The target was a bacterial bifunctional deaminase-reductase C-terminal domain-containing protein from Actinomycetota.

Target sequence: MRIKTHMAVSIDGYITTPEGWPVQLSMPTFAGRTSHGLPEFLASCRGAVMGRTTFLPALDAPEWPWPGLRVFVLTSSPLPEGTPEDVVTAADPAQLLKLMAEADLGGDVHLVGGQQTLEAFLAIGAVSQLGVLTVPRLVGSGVRMTAEGSAFRRFEFQSSRTFPDGCTEQIYTPAASS

Starting minibinder sequence: SKIEKKIESLEAFAERLEREIDEFLELAEENPNDPDKRRGAYTKAGFRDMALQYAKAKIIRLERKLQ

Predicted starting complex, target first:
């Protein structure tokens, strides 16, 4: 089981616009016409892990966003009534990692985001792959991929590709000794 | 086959999600001075995009089973 990401980010490092929605939605061609490698990335995933703010709006969505996946939520607060019974929570990323392992998923876990959840799993060395989709935008403000003051971390380049709409994908893995 | 029928169902679902995403993104662009309407439209588009990518991933997995 590996925890991996595939996150859209602006040229200047933001995962959201200033208004707080995902930066990839600023691209008129992103929404389904070019999937930017995401379906191939997700094909090995049987779980999804996210923070509370990423999770909560799904309870009011007309379409469940994670069909056929086990959902794990990093939160110290109870989830609302109406949350599906098979959703797993923990306040501690190491505990949530243990619960993912115990679930015997038979596949990888998609780290959906956001910033704080990514930091939590980076801090315990649990992120096996960092996929970055650079969106050709300068945003100027919003939520960054990593929090201010995040520890220095080294990654090794694995692959990249370009898309006709100007997005670029870079795949990184953690460096063994950094 | 059962797998082929499931793939066809997922393809139809993906096509519907693509159309709905386009509609919500257009709604946001048509309302540049209404932040609540824009936020609502982008939220609806974002969740549909997530469901769309997982649906496409399921199609890939099912296609591999046909081999």
């Amino acid at each position: 089981m590996r925890i991996k990401t595939h996150m859209a980010v602006s040229i200047d490092g933001y995962i959201t616009t200033p208004e707080g929605w995902p930066v990839q939605l600023s691209m008129p061609t992103f929404a389904g016409r070019t999937s930017h490698g995401l379906p191939e990335f997700l094909a090995s995933c049987r779980g999804a892990v996210m923070g509370r703010t990423t999770f909560l709006p799904a309870l009011d969505a007309p379409e469940w966003p994670w069909p056929g996946l086990r959902v794990f939520v990093l939160t110290s607060s109870p989830l609302p009534e109406g949350t599906p019974e098979d959703v797993v929570t923990a306040a501690d990323p190491a505990q949530l990692l243990k619960l993912m392992a115990e679930a015997d998923l038979g596949g990888d876990v998609h780290l959906v985001g956001g910033q704080q959840t990514l930091e939590a799993f980076l801090a315990i060395g649990a992120v096996s792959q960092l996929g970055v989709l650079t969106v050709p935008r300068l945003v100027g403000s919003g939520v960054r991929m990593t929090a201010e003051g995040s520890a220095f971390r080294r990654f090794e380049f694995q692959s990249s590709r370009t898309f006709p709409d100007g997005c670029t994908e870079q795949i990184y893995t953690p460096a063994a000794s950094s | 086959s059962k797998i082929e029928k499931k793939i066809e169902s997922l393809e139809a679902f993906a096509e519907r999600l693509e159309r709905e995403i386009d509609e919500f993104l257009e709604l946001a662009e048509e309302n540049p001075n209404d932040p609540d309407k824009r936020r609502g439209a982008y939220t609806k588009a974002g969740f549909r995009d997530m469901a769309l990518q997982y649906a496409k991933a399921k199609i890939i997995r099912l296609e591999r089973k046909l081999q």

All structures and effects on binding described here were computed, and none was measured.

## Trial 1: Tyr42Phe

Tyr42Phe, in the binder's second helix, scored level with the starting design, which remained the reference, the best design so far. Both rings rested against target Trp21 and Leu25, suggesting that the tyrosine hydroxyl added little at this nonpolar patch.

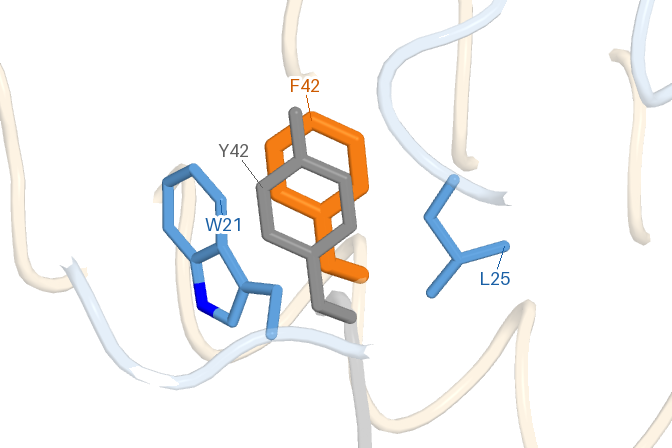
Tyr42Phe beside target Trp21 and Leu25, with the old side chain in gray, the new one in orange and target residues in blue. Here and below, any dashes link polar atoms that lie close in one sampled model; the text counts only contacts that most of the models share.

## Trial 2: Leu25Ile

Leu25Ile, in the binder's first helix, made no appreciable difference and was not kept. The leucine had only grazed target Leu25 and Ala31, and the isoleucine grazed Thr29 instead. Binder Glu18 lost contact with target Gly32, and binder Tyr42 with target Leu25, at no evident cost.

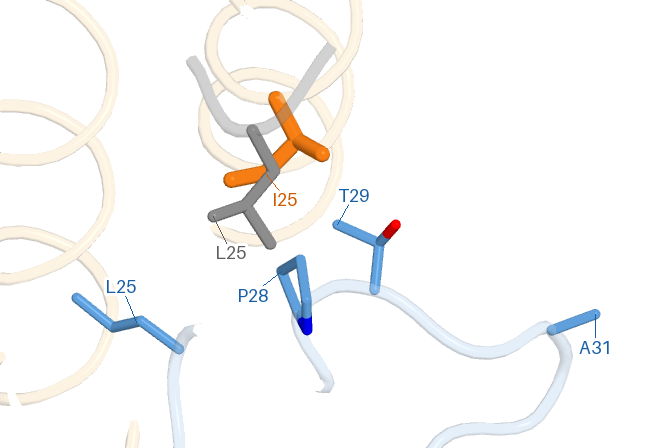
Leu25Ile with target Leu25, Pro28, Thr29 and Ala31.

## Trial 3: Leu17Ile

With Leu17Ile, also in the first helix, the design scored about the same as the reference, which stayed in place. Either isomer made only marginal contact with target Glu63, so side-chain branching probably mattered little here. Binder Glu18 again lost contact with target Gly32.

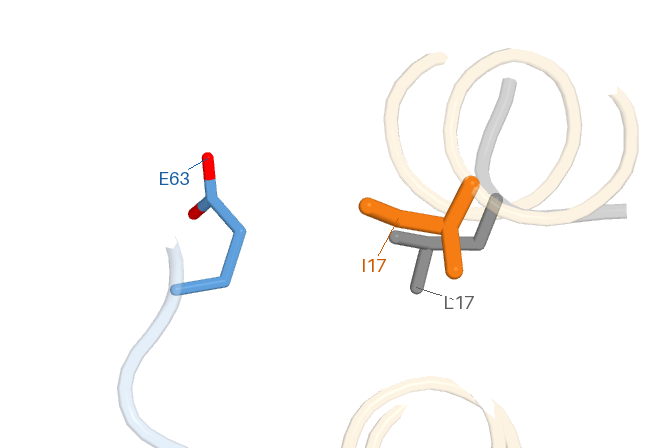
Leu17Ile near target Glu63.

## Trial 4: Tyr42Met and Phe47Leu

Together, the second-helix edits Tyr42Met and Phe47Leu scored above the reference and were carried forward. Met42 retained the tyrosine's contacts with target Trp21 and Leu25. Leu47 lay against target Pro57, Ala58 and Ala61, as the phenylalanine had, but no longer reached Pro65. Binder Glu18 and Ile21 also lost their contacts with target Gly32 and Ala31.

Aliphatic side chains may have fitted these nonpolar surfaces more easily than rigid rings. However, the contacts did not explain the gain, and neither edit could be credited alone.

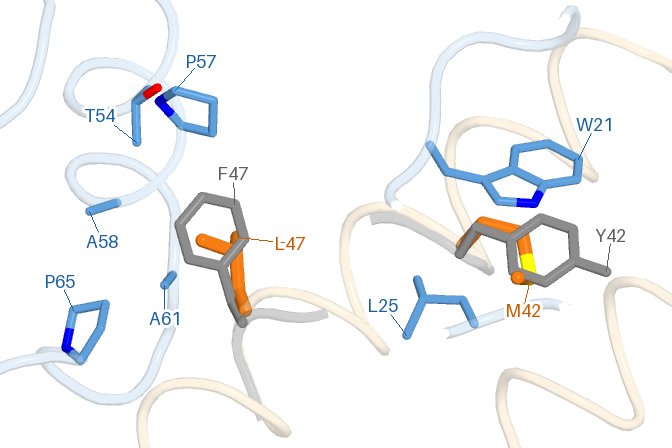
Tyr42Met and Phe47Leu with target Trp21, Leu25, Pro57, Ala58, Ala61 and Pro65.

## Trial 5: Ala57Arg

Ala57Arg, farther along the second helix, was expected to hurt binding and was dropped. The alanine had sat against target Pro39 and Leu42. Arginine gave up Pro39, reached Leu69 and hydrogen-bonded to the backbone of target Leu42 and Cys45, while binder Arg61 gained a backbone hydrogen bond to target Ala43. The edit also put a positive charge near target Arg46. Repulsion and added bulk plausibly outweighed the new bonds.

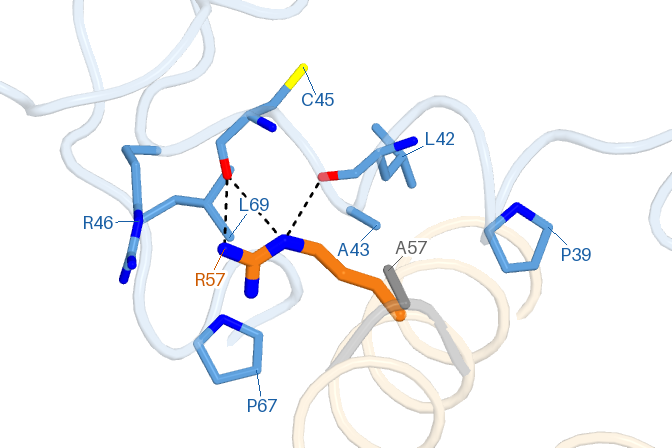
Ala57Arg among target Pro39, Leu42, Cys45, Arg46 and Leu69.

## Trial 6: Arg61Asp

Arg61Asp, near the end of the second helix, scored below the reference and was discarded. Arginine had lain against target Ala43 and Arg46 despite the like charge. Aspartate formed a salt bridge with Arg46 but lost that packing. An exposed ion pair often yields little because water competes for both charges, and this one may not have compensated for the shorter side chain.

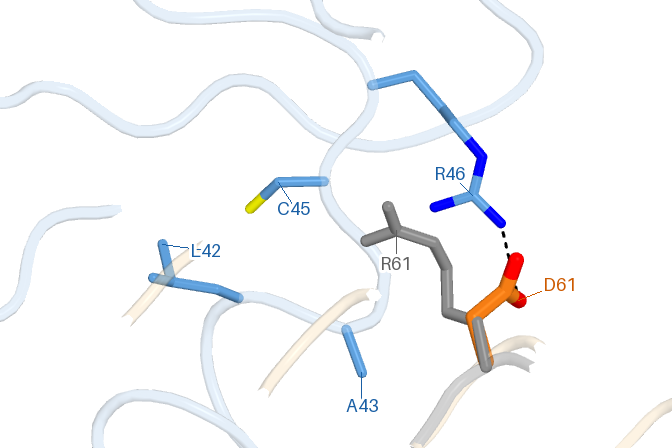
Arg61Asp beside target Ala43 and Arg46.

## Trial 7: Tyr54Met

The second-helix edit Tyr54Met was expected to help binding, and this design became the reference. Tyrosine had contacted target Leu42, Trp66 and Leu69 and hydrogen-bonded to His110. Methionine kept Leu42 and Leu69, exchanged Trp66 for Pro67 and gave up the hydrogen bond. Binder Glu18 and Ile21 also regained their contacts with target Gly32 and Ala31. A flexible nonpolar chain appeared to suit this hydrophobic pocket better than a ring, even one with a polar partner.

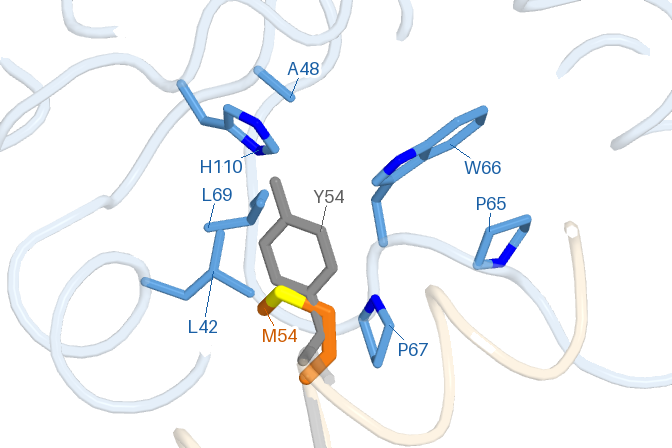
Tyr54Met with target Leu42, Trp66, Pro67, Leu69 and His110.

## Trial 8: Gly46Phe

Gly46Phe, in the second helix, left the design on a par with the reference and was not retained. Glycine had scarcely reached target Leu25, whereas phenylalanine lay against both Pro22 and Leu25, and binder Ile21 gained contact with target Phe30. There was apparently room for a ring, but the extra contact brought no predicted benefit.

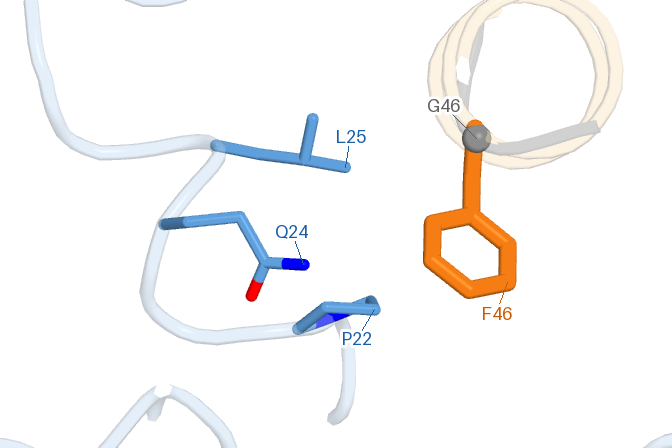
Gly46Phe next to target Pro22, Gln24 and Leu25.

## Trial 9: Arg61Gln

Arg61Gln scored neither clearly above nor below the reference, so arginine stayed. In this reference, Arg61 packed against target Ala43 and hydrogen-bonded to its backbone. Glutamine preserved both interactions and removed the like charge near target Arg46. Taken with the aspartate result, this suggested that reaching Ala43 mattered more than complementing the charge of Arg46.

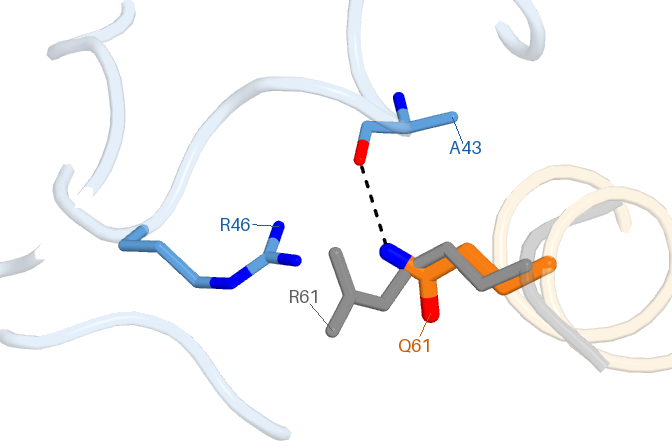
Arg61Gln beside target Ala43 and Arg46.

## Trial 10: Met54Phe

Met54Phe scored far below the reference and was rejected. Phenylalanine kept the methionine's contacts with target Leu42, Pro67 and Leu69 and added Trp66. Elsewhere, binder Leu47 lost target Ala58, and binder Arg39 gained a hydrogen bond to the backbone of target Glu19. Both aromatic residues had now fared worse than methionine at position 54, suggesting that a rigid ring fitted the pocket poorly and may have shifted the helix.

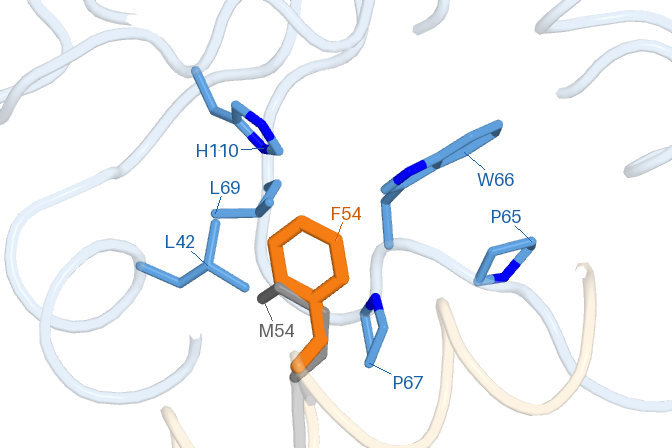
Met54Phe with target Leu42, Trp66, Pro67 and Leu69.

## Trial 11: Ala51Ile

The design with Ala51Ile, in the second helix, fell below the reference, and alanine was retained. Alanine had lightly brushed target Glu63, Trp64 and Pro65, while isoleucine pressed against Pro62, Glu63 and Pro65. The salt bridge from binder Arg16 to target Glu63 disappeared, as did the contact between binder Leu47 and target Ala58. The branched side chain probably crowded this target loop at its neighbors' expense.

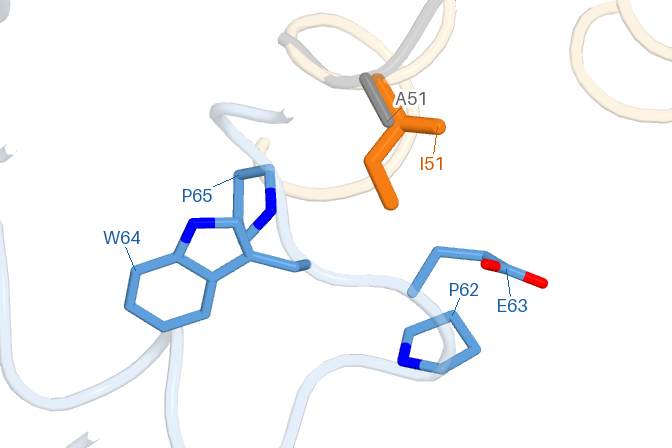
Ala51Ile against the target loop of Pro62, Glu63, Trp64 and Pro65.

## Trial 12: Met50Val

Met50Val was expected to hurt binding and was set aside. Both residues contacted target Pro65 and Trp66 from the second helix, so the contacts did not explain the decline. Valine is shorter and less favorable in helices than methionine, and either property could have contributed.

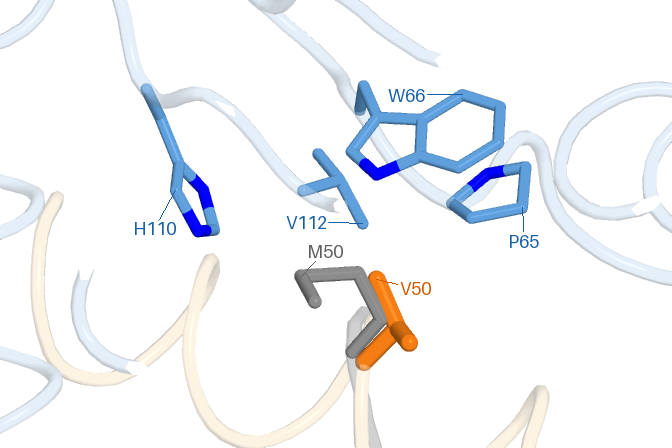
Met50Val with target Pro65, Trp66, His110 and Val112.

## Trial 13: Ala57Lys

Ala57Lys scored well below the reference, a large drop, and was not kept. Lysine preserved the alanine's contacts with target Pro39 and Leu42 and added Ala43, but brought a positive charge close to target Arg46. Binder Arg61 lost its packing on target Ala43 and its proximity to Arg46, and binder Leu47 lost target Ala61. As with arginine, a long cationic residue seemed ill suited to this close approach, although size and charge could not be separated.

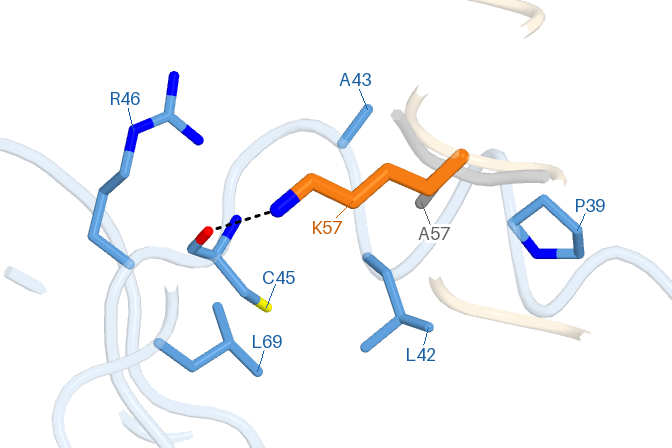
Ala57Lys among target Pro39, Leu42, Ala43 and Arg46.

## Trial 14: Arg39Glu

Reversing a charge early in the second helix with Arg39Glu placed the design below the reference, so arginine remained. It had made only a glancing contact with target Trp21, and glutamate made no consistent contact with the target. So small a difference did not readily explain the result, which may have reflected broader electrostatics or interactions within the binder.

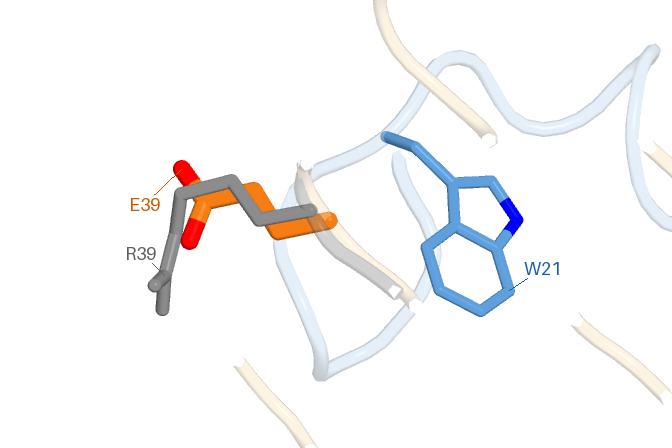
Arg39Glu near target Trp21.

## Trial 15: Gln53His

Gln53His, in the second helix, was expected to hurt binding and was not carried forward. Glutamine had hydrogen-bonded to target Ser35 and packed against Ser35 and Leu38. Histidine touched Leu38 and Pro39 but lost Ser35 altogether. Its less flexible ring probably could not reproduce the amide's hydrogen-bond geometry.

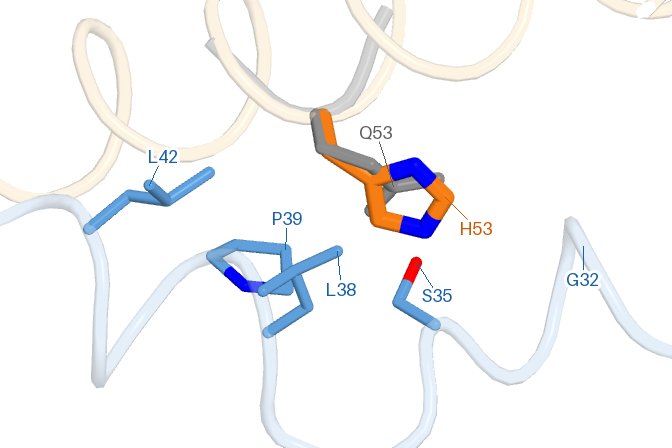
Gln53His with target Ser35, Leu38 and Pro39.

## Trial 16: Arg48Lys

Arg48Lys, in the second helix, scored above the reference and was kept. Arginine had rested on target Pro62, whereas lysine formed a salt bridge with Glu63. Binder Leu17 also gained contact with target Glu63, while binder Glu20 came near that like charge. Binder Gln53 lost its packing on target Ser35 but kept the hydrogen bond. Because the edit conserved charge, the gain probably came from placing that charge better.

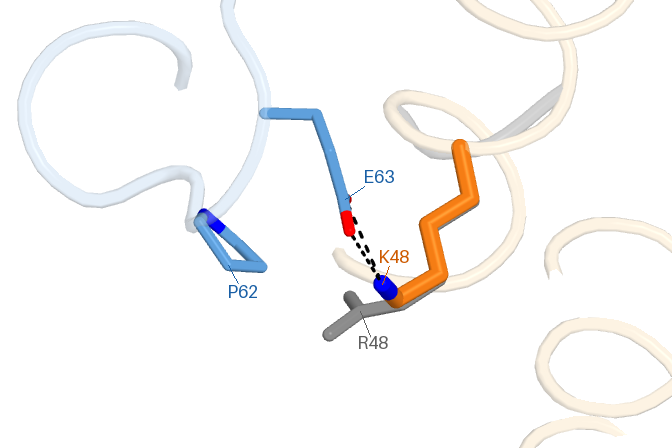
Arg48Lys beside target Pro62 and Glu63.

## The resulting design

The best design overall came from trial 16 and carried Tyr42Met, Phe47Leu, Arg48Lys and Tyr54Met. It scored far above the starting design, and its interface was predicted with confidence.

Final sequence: SKIEKKIESLEAFAERLEREIDEFLELAEENPNDPDKRRGAMTKAGLKDMALQMAKAKIIRLERKLQ

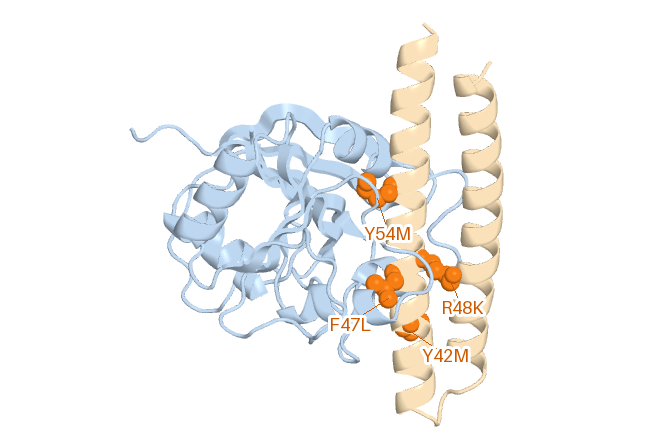
The final complex, with the target in pale blue, the binder in pale orange and side chains that differ from the start as orange spheres.

## What the predictions favored

The binder's second helix carried most of the modelled interface, and the predictions favored aliphatic side chains along it. These were binder Met54 against target Leu42, Pro67 and Leu69, and binder Met50 against target Pro65 and Trp66. Binder Met42, on target Trp21 and Leu25, and binder Leu47, on target Pro57, Ala58 and Ala61, were supported only as a pair. Small residues were preferred at binder positions 51 and 57, where the helix ran close to the target.

Favored polar contacts depended on reach and placement. Binder Gln53 hydrogen-bonded to target Ser35, and binder Lys48 joined first-helix Arg16 in pairing with target Glu63. Binder position 61 accepted arginine or glutamine, both of which reached target Ala43. Binder Lys56 and Ile60 also contacted the target around Pro39 but were never varied.

The predictions argued against aromatic rings at binder position 54, long cationic residues at 57, isoleucine at 51, valine at 50, histidine at 53 and acidic residues at 39 or 61. Additional contacts alone did not reliably improve predicted binding, particularly when neighboring interactions were lost.